# Antibody Fv design against a bacterial DUF1311 domain-containing protein

Target, a bacterial DUF1311 domain-containing protein: MAIFSCLSLFGQSVSKHPIDVELDRCLQDSSGQSTAGMRECTYAAMDAWDDAMNKTYVELMMALSPASQDSLRQAQRAWLVFRDSQFALNDQVYMNDLNGTMYHVMASYANMDVVKRRAEELRNMMEIVKLK

Starting Fv, with VH and VL each numbered sequentially: VH: EVQLVESGGGLVQPGGSLRLSCAASGFTVYDSSINWVRQAPGKGLEWVSYIFARFGIIYYADSVKGRFTISRDNAKNSLYLQMNSLRAEDTAVYYCARGVRIRGRIRVLLHWGQGTLVTVSS VL: DIQLTQSPSSLSASVGDRVTITCQASQDIVSLLNWYQQKPGKAPKLLIYDASTLHTGVPSRFSGSGSGTDFTFTISSLQPEDIATYYCQQVFFTWPLTFGGGTKVEIK

Co-folded model of the target and the binder:
């Protein structure tokens, strides 16, 4: 109930991606009925988004000019630094400043969403590059 | 207790086939990031393949792409590596290794099996 | 693809010596590098993740440092049980997984 509403808020923005479908299925399975199980589902989805992001990064590198490749490399490096800092912030707020195992689930979802958004950003750029 | 046990290694002629098994306990293969990593005698570690079955994600190293195929049996909580068109350079100890994220941040290969030896020789 | 170059490929040292191994990445990987120990006839074992963080149960004589492209693994006082090959691994990209070539450590 509360977790469903929270996850809907964070995950409800575009058409259902296969990763989002599998996350929903994981959360509905018996393994996803505990807070520990919900975190595992969310980390699995984060791994899938990380792999999707990396695949798109490789596709972009193959399609871009050398100067653009260098800019992408620099941007991705900066994003990874941001990612780690944002993870630390989310963990501190949800797991230390707030009390309860449900907040730990919210932290894992917030962290997954950081990776999902980057995967979507790179995919969007790749779709634009394909139009030229 | 998390365990992975490889089996199915042996001696095979070039051009032959072999199927390796990775039996898991203490976690579900379907919901896990699993890697095959090989090590030729006296050489370093070489990644072979990756699967995350629930999300339909499978990757192969270029050196094995088209010749090796991962499959799974959820009832036995096992993965298989079907190796076809084997070459002398495929001779190695083959490990399966479970990938995890420590505190949701850093991916590591935390749990490894003992390995199974594949020898490709005439 | 990210390539990792380990140096040296092998070394011999006396018990009690400080041992240093380097790993150089072909591009900036921030701190996304792990270190594994593989004793003869055994599977690799995680020692250090995220460049400098010791995995649970790893003795404090092991340490790691570095960021960007240059990383260092150190054994502050070599013990007989530290005979092994040590590998760095990048986790900047999941695919392909990349390991360094390994550094074999032996006792004189």
């Amino acid at each position: 109930m509360a977790i469903f509403s929270c996850l809907s808020l964070f995950g409800q923005s575009v058409s259902k991606h296969p990763i989002d479908v599998e996350l929903d299925r994981c959360l509905q399975d018996s393994s996803g009925q505990s807070t520990a199980g919900m975190r595992e589902c969310t980390y699995a989805a984060m791994d899938a988004w990380d792999d999707a992001m990396n695949k798109t990064y490789v596709e972009l590198m193959m399609a871009l000019s050398p100067a653009s490749q260098d800019s992408l490399r620099q941007a991705q490096r900066a994003w990874l630094v941001f990612r780690d800092s944002q993870f630390a912030l989310n963990d501190q707020v949800y797991m230390n400043d707030l009390n309860g195992t449900m907040y730990h689930v919210m932290a894992s979802y917030a962290n997954m969403d950081v990776v999902k958004r980057r995967a979507e950003e790179l995919r969007n750029m790749m779709e634009i590059v394909k139009l030229k | 207790e998390v365990q992975l046990v490889e089996s199915g290694g042996g001696l095979v002629q070039p051009g032959g086939s072999l199927r390796l098994s990775c039996a898991a306990s203490g976690f579900t293969v379907y919901d896990s990031s699993i890697n095959w990593v090989r090590q030729a005698p006296g050489k370093g570690l070489e990644w072979v393949s990756y699967i995350f079955a629930r999300f339909g994600i499978i990757y192969y190293a270029d050196s094995v792409k088209g010749r090796f195929t991962i499959s799974r049996d959820n009832a036995k909580n096992s993965l298989y590596l079907q190796m076809n068109s084997l070459r002398a350079e495929d001779t190695a100890v083959y490990y399966c290794a479970r990938g995890v994220r420590i505190r949701g941040r850093i991916r590591v290969l935390l749990h490894w099996g003992q390995g199974t030896l594949v020898t490709v020789s005439s | 693809d990210i390539q990792l170059t380990q140096s040296p490929s092998s070394l011999s040292a006396s018990v009690g010596d400080r041992v240093t191994i380097t790993c150089q990445a072909s591009q900036d990987i921030v701190s996304l590098l792990n270190w594994y120990q593989q004793k003869p006839g055994k599977a690799p074992k995680l020692l250090i993740y995220d460049a400098s963080t010791l995995h649970t149960g790893v003795p404090s004589r092991f340490s790691g440092s570095g960021s960007g492209t240059d990383f260092t693994f150190t054994i502050s006082s070599l013990q007989p049980e530290d005979i092994a090959t040590y590998y760095c691994q990048q986790v900047f990209f999941t695919w392909p997984l990349t390991f360094g070539g390994g550094t074999k450590v032996e006792i004189k």

None of these binders has been made or assayed; all structures and binding effects are predictions.

Mutant 1. The predicted effect of swapping VL phenylalanine 93 to tyrosine, judged against the starting baseline, is neutral. In CDR-L3, Phe93 rests against target Asn54, whereas the tyrosine lies against target Tyr57. The ring changes partners with no evident benefit, and the baseline stays.

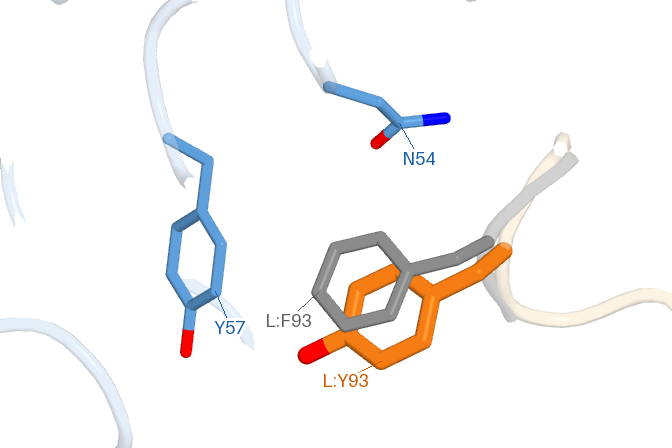
VL phenylalanine 93 to tyrosine, with the old side chain in gray, the new one in orange, and target Asn54 and Tyr57 in blue. Throughout, dashed lines are the polar contacts of just the one model drawn; a bond that most other predictions lack is treated as absent in the text.

Mutant 2. Binding after swapping VL phenylalanine 93 to glycine is predicted to be about the same. The packing against target Asn54 goes, and the glycine only grazes target Val58. This suggests that the original ring contributes little. The swap is not kept.

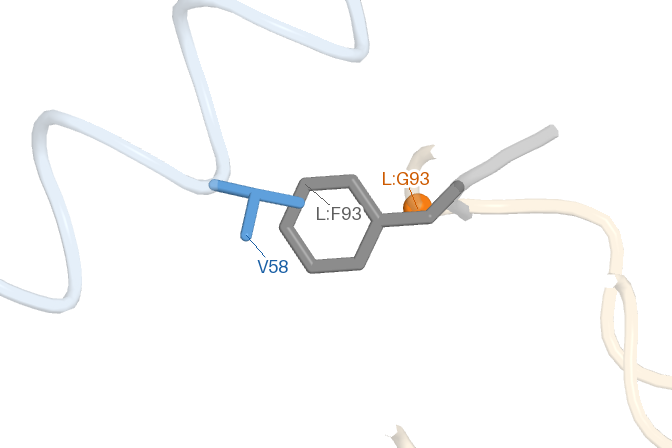
VL phenylalanine 93 to glycine near target Val58, with the old binder laid onto the new pose.

Mutant 3. For VL phenylalanine 93 to leucine, predicted binding to the target is higher. The side chain trades target Asn54 for Tyr57, and elsewhere VH Ile57 settles against target Asp51. Tyrosine also reaches target Tyr57 without helping, so the gain may come from how the branched aliphatic side chain fits there. This mutant becomes the baseline.

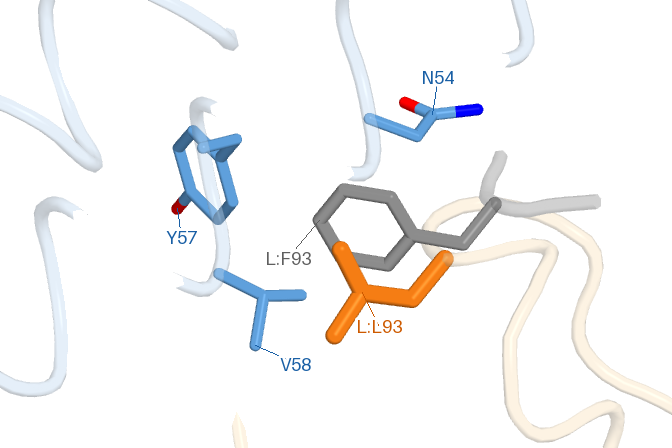
VL phenylalanine 93 to leucine, with target Asn54, Tyr57 and Val58.

Mutant 4. Taken on its own, VH arginine 101 to tyrosine appears to disfavor binding in the model. In CDR-H3, Arg101 lies along target Met46 and Asp47 and forms salt bridges with Asp47 and Asp50, despite the like charge of target Arg83 nearby. Tyrosine keeps that packing, adds target Tyr43 and hydrogen bonds to Asp47, but has no charge to pair with the acids, which probably explains the loss. The pose also shifts: target Asp51 gains VH Tyr59 as a partner but loses VH Tyr50 and its salt bridge with VH Arg107. The baseline keeps its arginine.

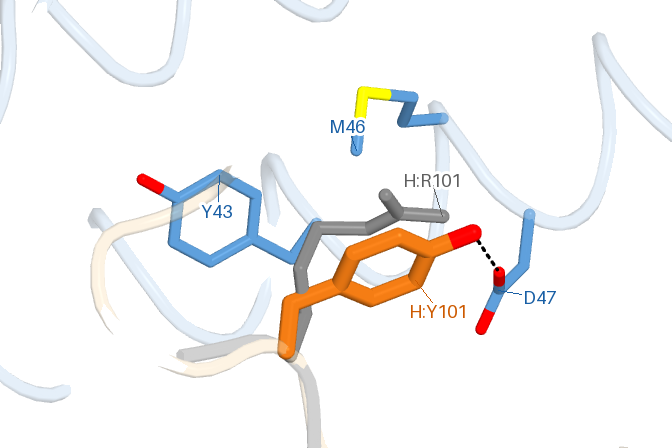
VH arginine 101 to tyrosine near target Tyr43, Met46 and Asp47, with the old binder laid onto the new pose.

Mutant 5. The predicted effect of VH serine 33 to arginine plus VL phenylalanine 92 to tyrosine is an improvement on the baseline. In CDR-H1, Ser33 has no stable target contact, while arginine reaches target Asp47, packs against it and forms a salt bridge. In CDR-L3, Tyr92 keeps the ring's contacts with target Tyr57 and Leu80, gives up Gln76 and adds a hydrogen bond to Tyr57. VH Phe52 also picks up target Ala48. Either swap could account for the gain, and both enter the baseline.

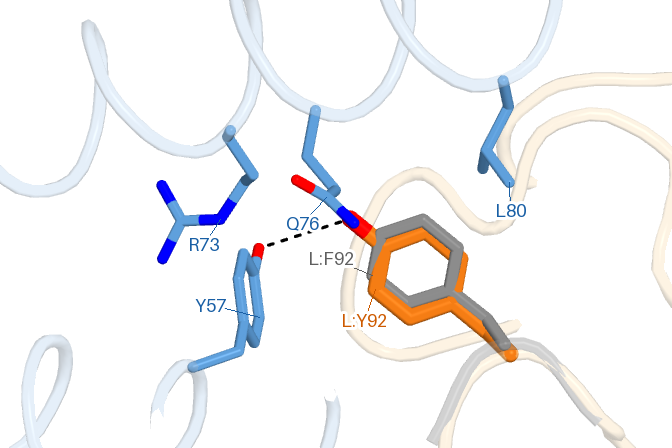
VL phenylalanine 92 to tyrosine, with target Tyr57, Arg73, Gln76 and Leu80.

Mutant 6. Computed binding after swapping VL threonine 94 to serine is much the same. This CDR-L3 threonine hydrogen bonds to target Asn54. Serine holds Asn54 through its backbone and also bonds to target Asp51, but VL Leu93 comes away from target Val58. These changes may offset each other, and the baseline stays.

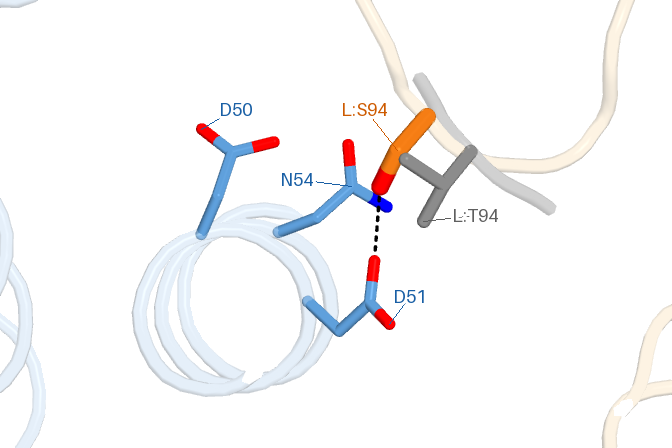
VL threonine 94 to serine, with target Asp50, Asp51 and Asn54.

Mutant 7. For VH arginine 101 to glycine, predicted binding is lower. With no side chain, the position loses its packing against target Met46 and its salt bridges to Asp47 and Asp50. VH Arg105 also comes close to the like charge of target Arg83. As with tyrosine, the likely cost is the missing charge pairing, and the swap is dropped.

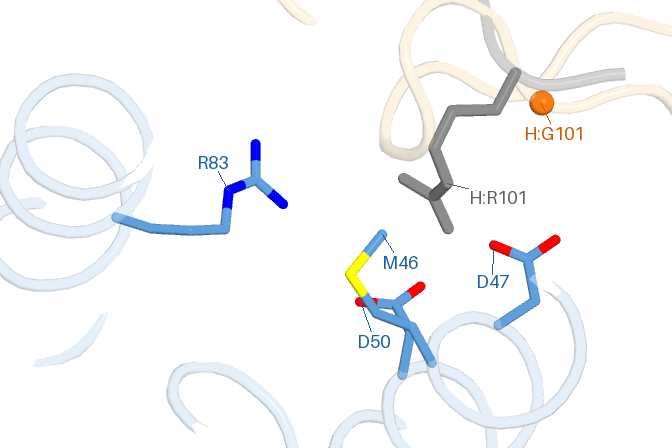
VH arginine 101 to glycine, with target Met46, Asp47, Asp50 and Arg83.

Mutant 8. Taken together, VH phenylalanine 55 to leucine and VL aspartate 28 to tyrosine are predicted to disfavor binding strongly. In the baseline, Phe55 of CDR-H2 covers a largely nonpolar patch made of target Ile19, Glu22, Ala44, Ala45 and Ala48, and Asp28 of CDR-L1 forms a salt bridge with target Arg77. The mutant cannot be placed reliably on the target, so its contacts are unknown. Poorer coverage of the patch, the lost charge or both could be responsible. Neither swap is kept.

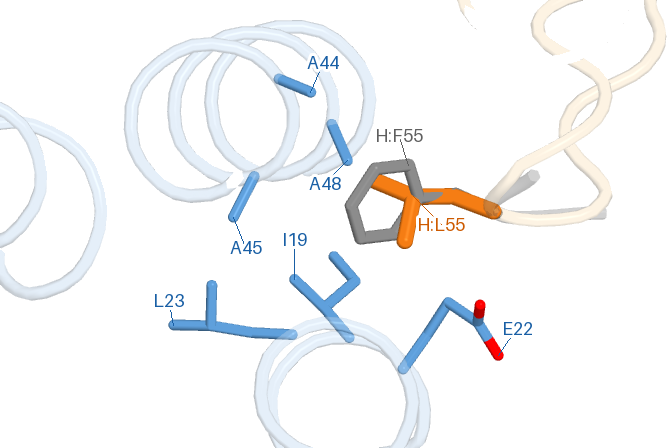
VH phenylalanine 55 to leucine, with the mutant laid onto the earlier design's pose beside target Ile19, Glu22, Leu23, Ala44, Ala45 and Ala48.

Mutant 9. The effect of VH arginine 101 to proline on predicted binding is a large reduction. Proline only brushes target Asp47 and makes no salt bridges, and VH Phe52 loses target Ala48. The drop is steeper than with glycine, perhaps because proline also constrains the CDR-H3 backbone. The baseline is unchanged.

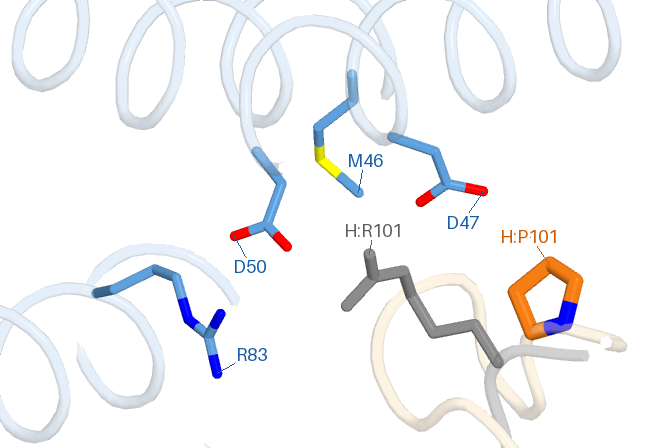
VH arginine 101 to proline, with target Met46, Asp47, Asp50 and Arg83.

Mutant 10. Binding after swapping VH glycine 104 to leucine is predicted to be stronger. This CDR-H3 glycine hardly reaches target Met46 and Phe87, whereas leucine sits against target Tyr43 and Phe87. Covering these aromatic side chains with a hydrophobic group plausibly drives the gain. Next door, the backbone of VH Arg105 gains a hydrogen bond to target Arg83, although VL Tyr92 loses its bond to target Tyr57. This mutant becomes the baseline.

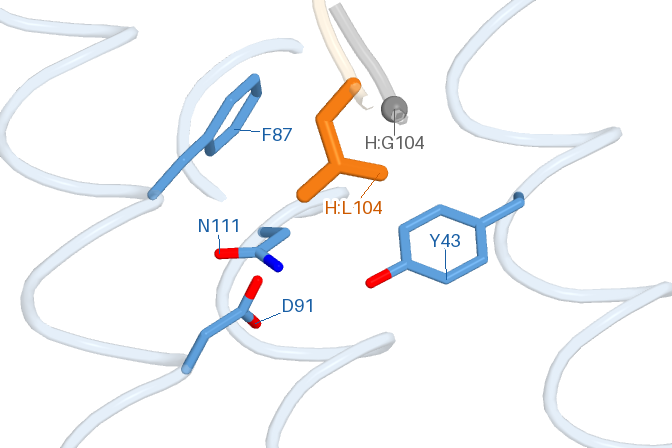
VH glycine 104 to leucine, with target Tyr43, Phe87, Asp91 and Asn111.

Mutant 11. For VH tyrosine 50 to tryptophan with VH leucine 104 to phenylalanine, modelled binding is far lower. In CDR-H2, Tyr50 both packs against target Asp51 and hydrogen bonds to it, and tryptophan keeps only the packing. VH Phe104 holds target Tyr43 but loses Phe87. Elsewhere, VH Arg33 gains a salt bridge to Asp51 but stops packing against target Asp47, and VH Tyr59 loses target Lys55 and its bond to the Asp51 backbone. The larger rings may fit poorly, though their separate effects are unknown. Both swaps are dropped.

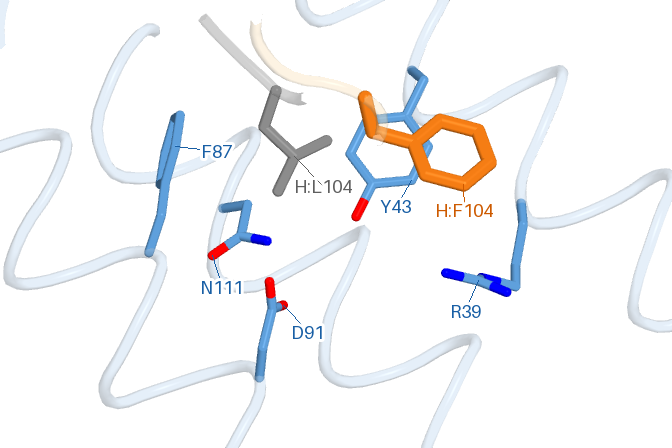
VH leucine 104 to phenylalanine, with target Arg39, Tyr43, Phe87, Asp91 and Asn111.

Mutant 12. As a pair, VH leucine 104 to isoleucine and VL aspartate 28 to isoleucine appear to disfavor binding strongly in the model. VH Ile104 adds target Met46 and Asn111 to the existing Tyr43 and Phe87 contacts, but VL Ile28 loses the salt bridge to target Arg77 and finds no stable partner. The pose shifts, and target Asp51 hydrogen bonds to VH Tyr59 in place of VH Tyr50. Mutant 8 also removes VL Asp28, which casts suspicion on that loss without isolating it. The baseline stays.

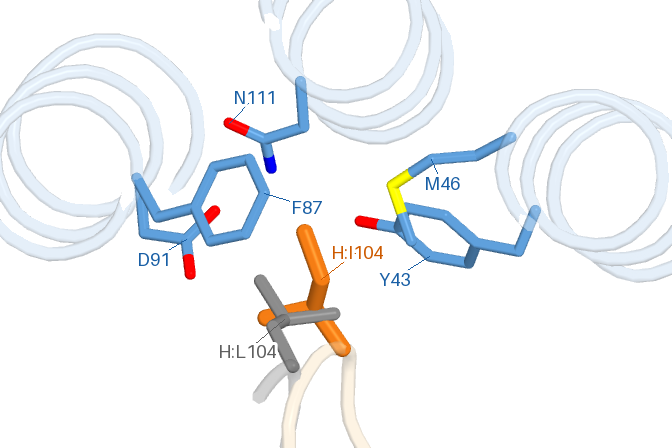
VH leucine 104 to isoleucine, with target Tyr43, Met46, Phe87, Asp91 and Asn111.

Mutant 13. The predicted effect of VH arginine 101 to tyrosine, judged against the current baseline, is a large reduction in binding. Tyrosine lies against target Asp47 and hydrogen bonds to Asp50, but the salt bridges to both and the packing against target Met46 are gone. VL Trp95 also loses target Val58. Again, a neutral hydrogen bond donor seems a poor substitute for the charge, and the swap is not kept.

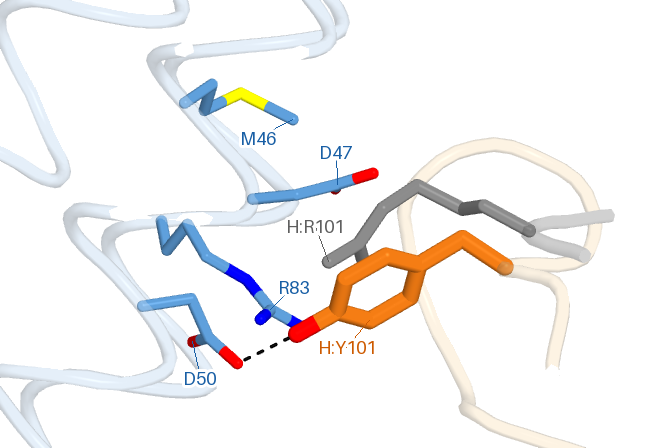
VH arginine 101 to tyrosine, with target Met46, Asp47, Asp50 and Arg83.

Mutant 14. Binding after swapping VH tyrosine 50 to asparagine and VL tyrosine 92 to arginine is predicted to be weaker. The shorter VH Asn50 no longer holds target Asp51. VL Arg92 gives up the ring's packing against target Tyr57 and Leu80 and merely skims Asn54, Tyr57 and Gln76. VH Arg33 and Tyr59 change contacts as in mutant 11, while VH Leu104 gains target Met46 and VH Arg107 gains a salt bridge to target Asp47. These additions apparently do not make up for losing both tyrosines, and neither swap is kept.

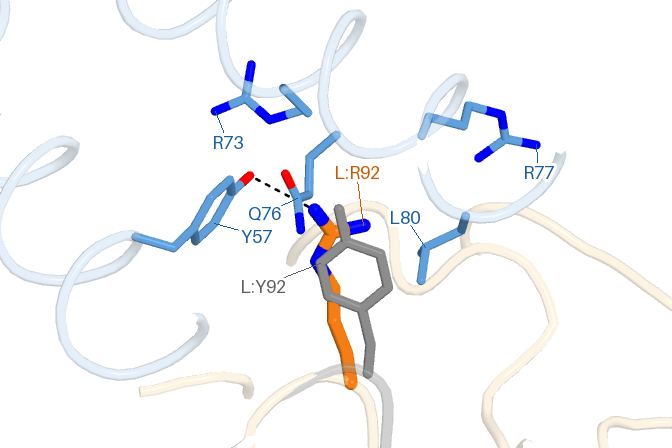
VL tyrosine 92 to arginine, with target Tyr57, Arg73, Gln76, Arg77 and Leu80.

Mutant 15. For VL threonine 94 to serine on the current baseline, predicted binding is steady. Here the threonine makes only glancing contact with target Asp50, Asp51 and Asn54, and serine forms a hydrogen bond to Asn54. That bond may be worth little more than one to water. The baseline stays.

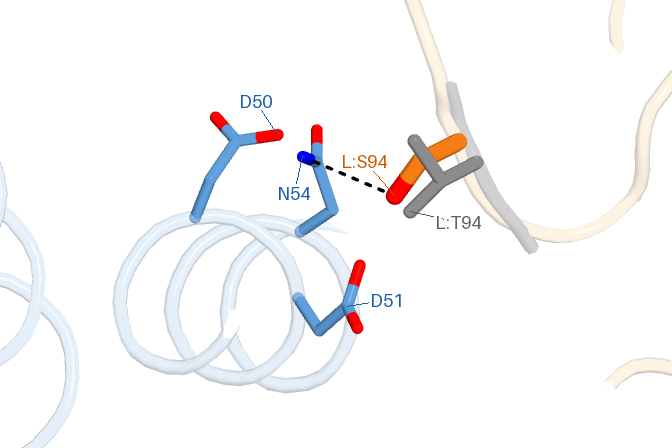
VL threonine 94 to serine, beside target Asp50, Asp51 and Asn54.

Mutant 16. Taken together, VL leucine 32 to tyrosine and VL threonine 94 to serine appear binding-neutral in the model. In CDR-L1, Leu32 scarcely meets target Leu80, while tyrosine packs against it and hydrogen bonds to target Arg83. VL Ser94 again bonds to target Asn54. The contacts do not explain why these additions bring no gain, and neither swap is carried forward.

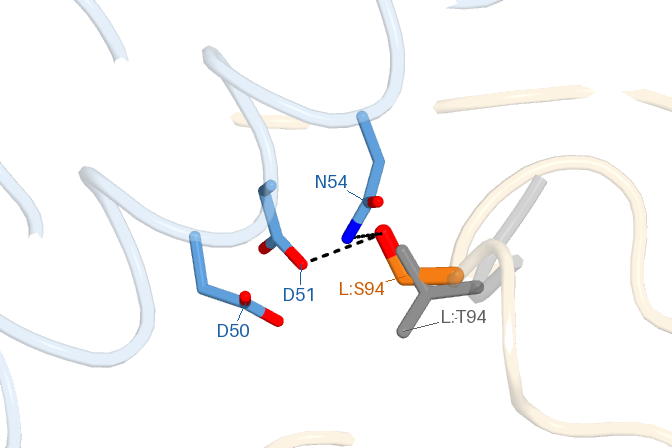
VL threonine 94 to serine in the double mutant, with target Asp50, Asp51 and Asn54.

The best design overall is mutant 10, which is predicted to bind far better than the starting Fv and has a confidently modelled interface. It carries VH serine 33 to arginine, VH glycine 104 to leucine, VL phenylalanine 92 to tyrosine and VL phenylalanine 93 to leucine.

Final Fv: VH: EVQLVESGGGLVQPGGSLRLSCAASGFTVYDSRINWVRQAPGKGLEWVSYIFARFGIIYYADSVKGRFTISRDNAKNSLYLQMNSLRAEDTAVYYCARGVRIRLRIRVLLHWGQGTLVTVSS VL: DIQLTQSPSSLSASVGDRVTITCQASQDIVSLLNWYQQKPGKAPKLLIYDASTLHTGVPSRFSGSGSGTDFTFTISSLQPEDIATYYCQQVYLTWPLTFGGGTKVEIK

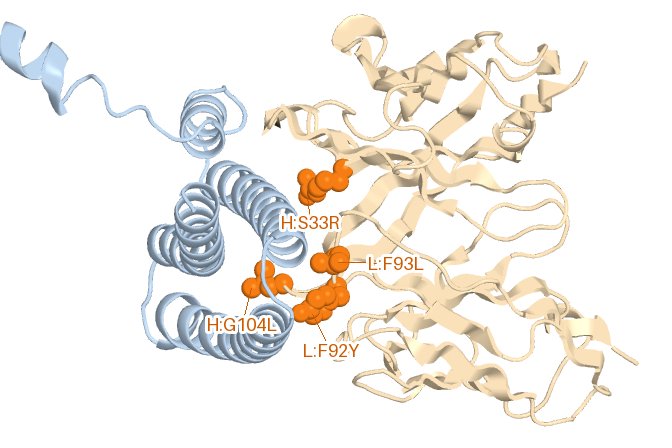
The whole final complex, with the target in pale blue, the binder in pale orange and the side chains that differ from the start as orange spheres.

Against this target, the predictions favor positive charge facing the acidic helix surface of Asp47, Asp50 and Asp51. VH Arg101 is the best supported case, since tyrosine, glycine and proline all weaken predicted binding. VH Arg33 and Arg107 pair with the same cluster, and VH Tyr50 adds a hydrogen bond. Other modelled salt bridges join VH Arg54 to target Asp29, VH Arg105 to target Asp84, and VL Asp28 to target Arg77.

Around these charges, the predictions favor hydrophobic side chains that fit their patches. Leucine helps as a single swap both at VH 104, against target Tyr43 and Phe87, and at VL 93, against target Tyr57 and Val58. The best design also keeps aromatic rings at VH 52 and 55, over target Ala44 and Ala48, and at VL 92, against target Tyr57 and Leu80.

The clearest thing to avoid is removing VH Arg101. The predictions also lean against replacing VH Tyr50, Phe55 or Leu104, or VL Asp28 or Tyr92, though that evidence comes only from paired swaps. Extra hydrogen bonds from VL 32 or 94 bring no predicted gain.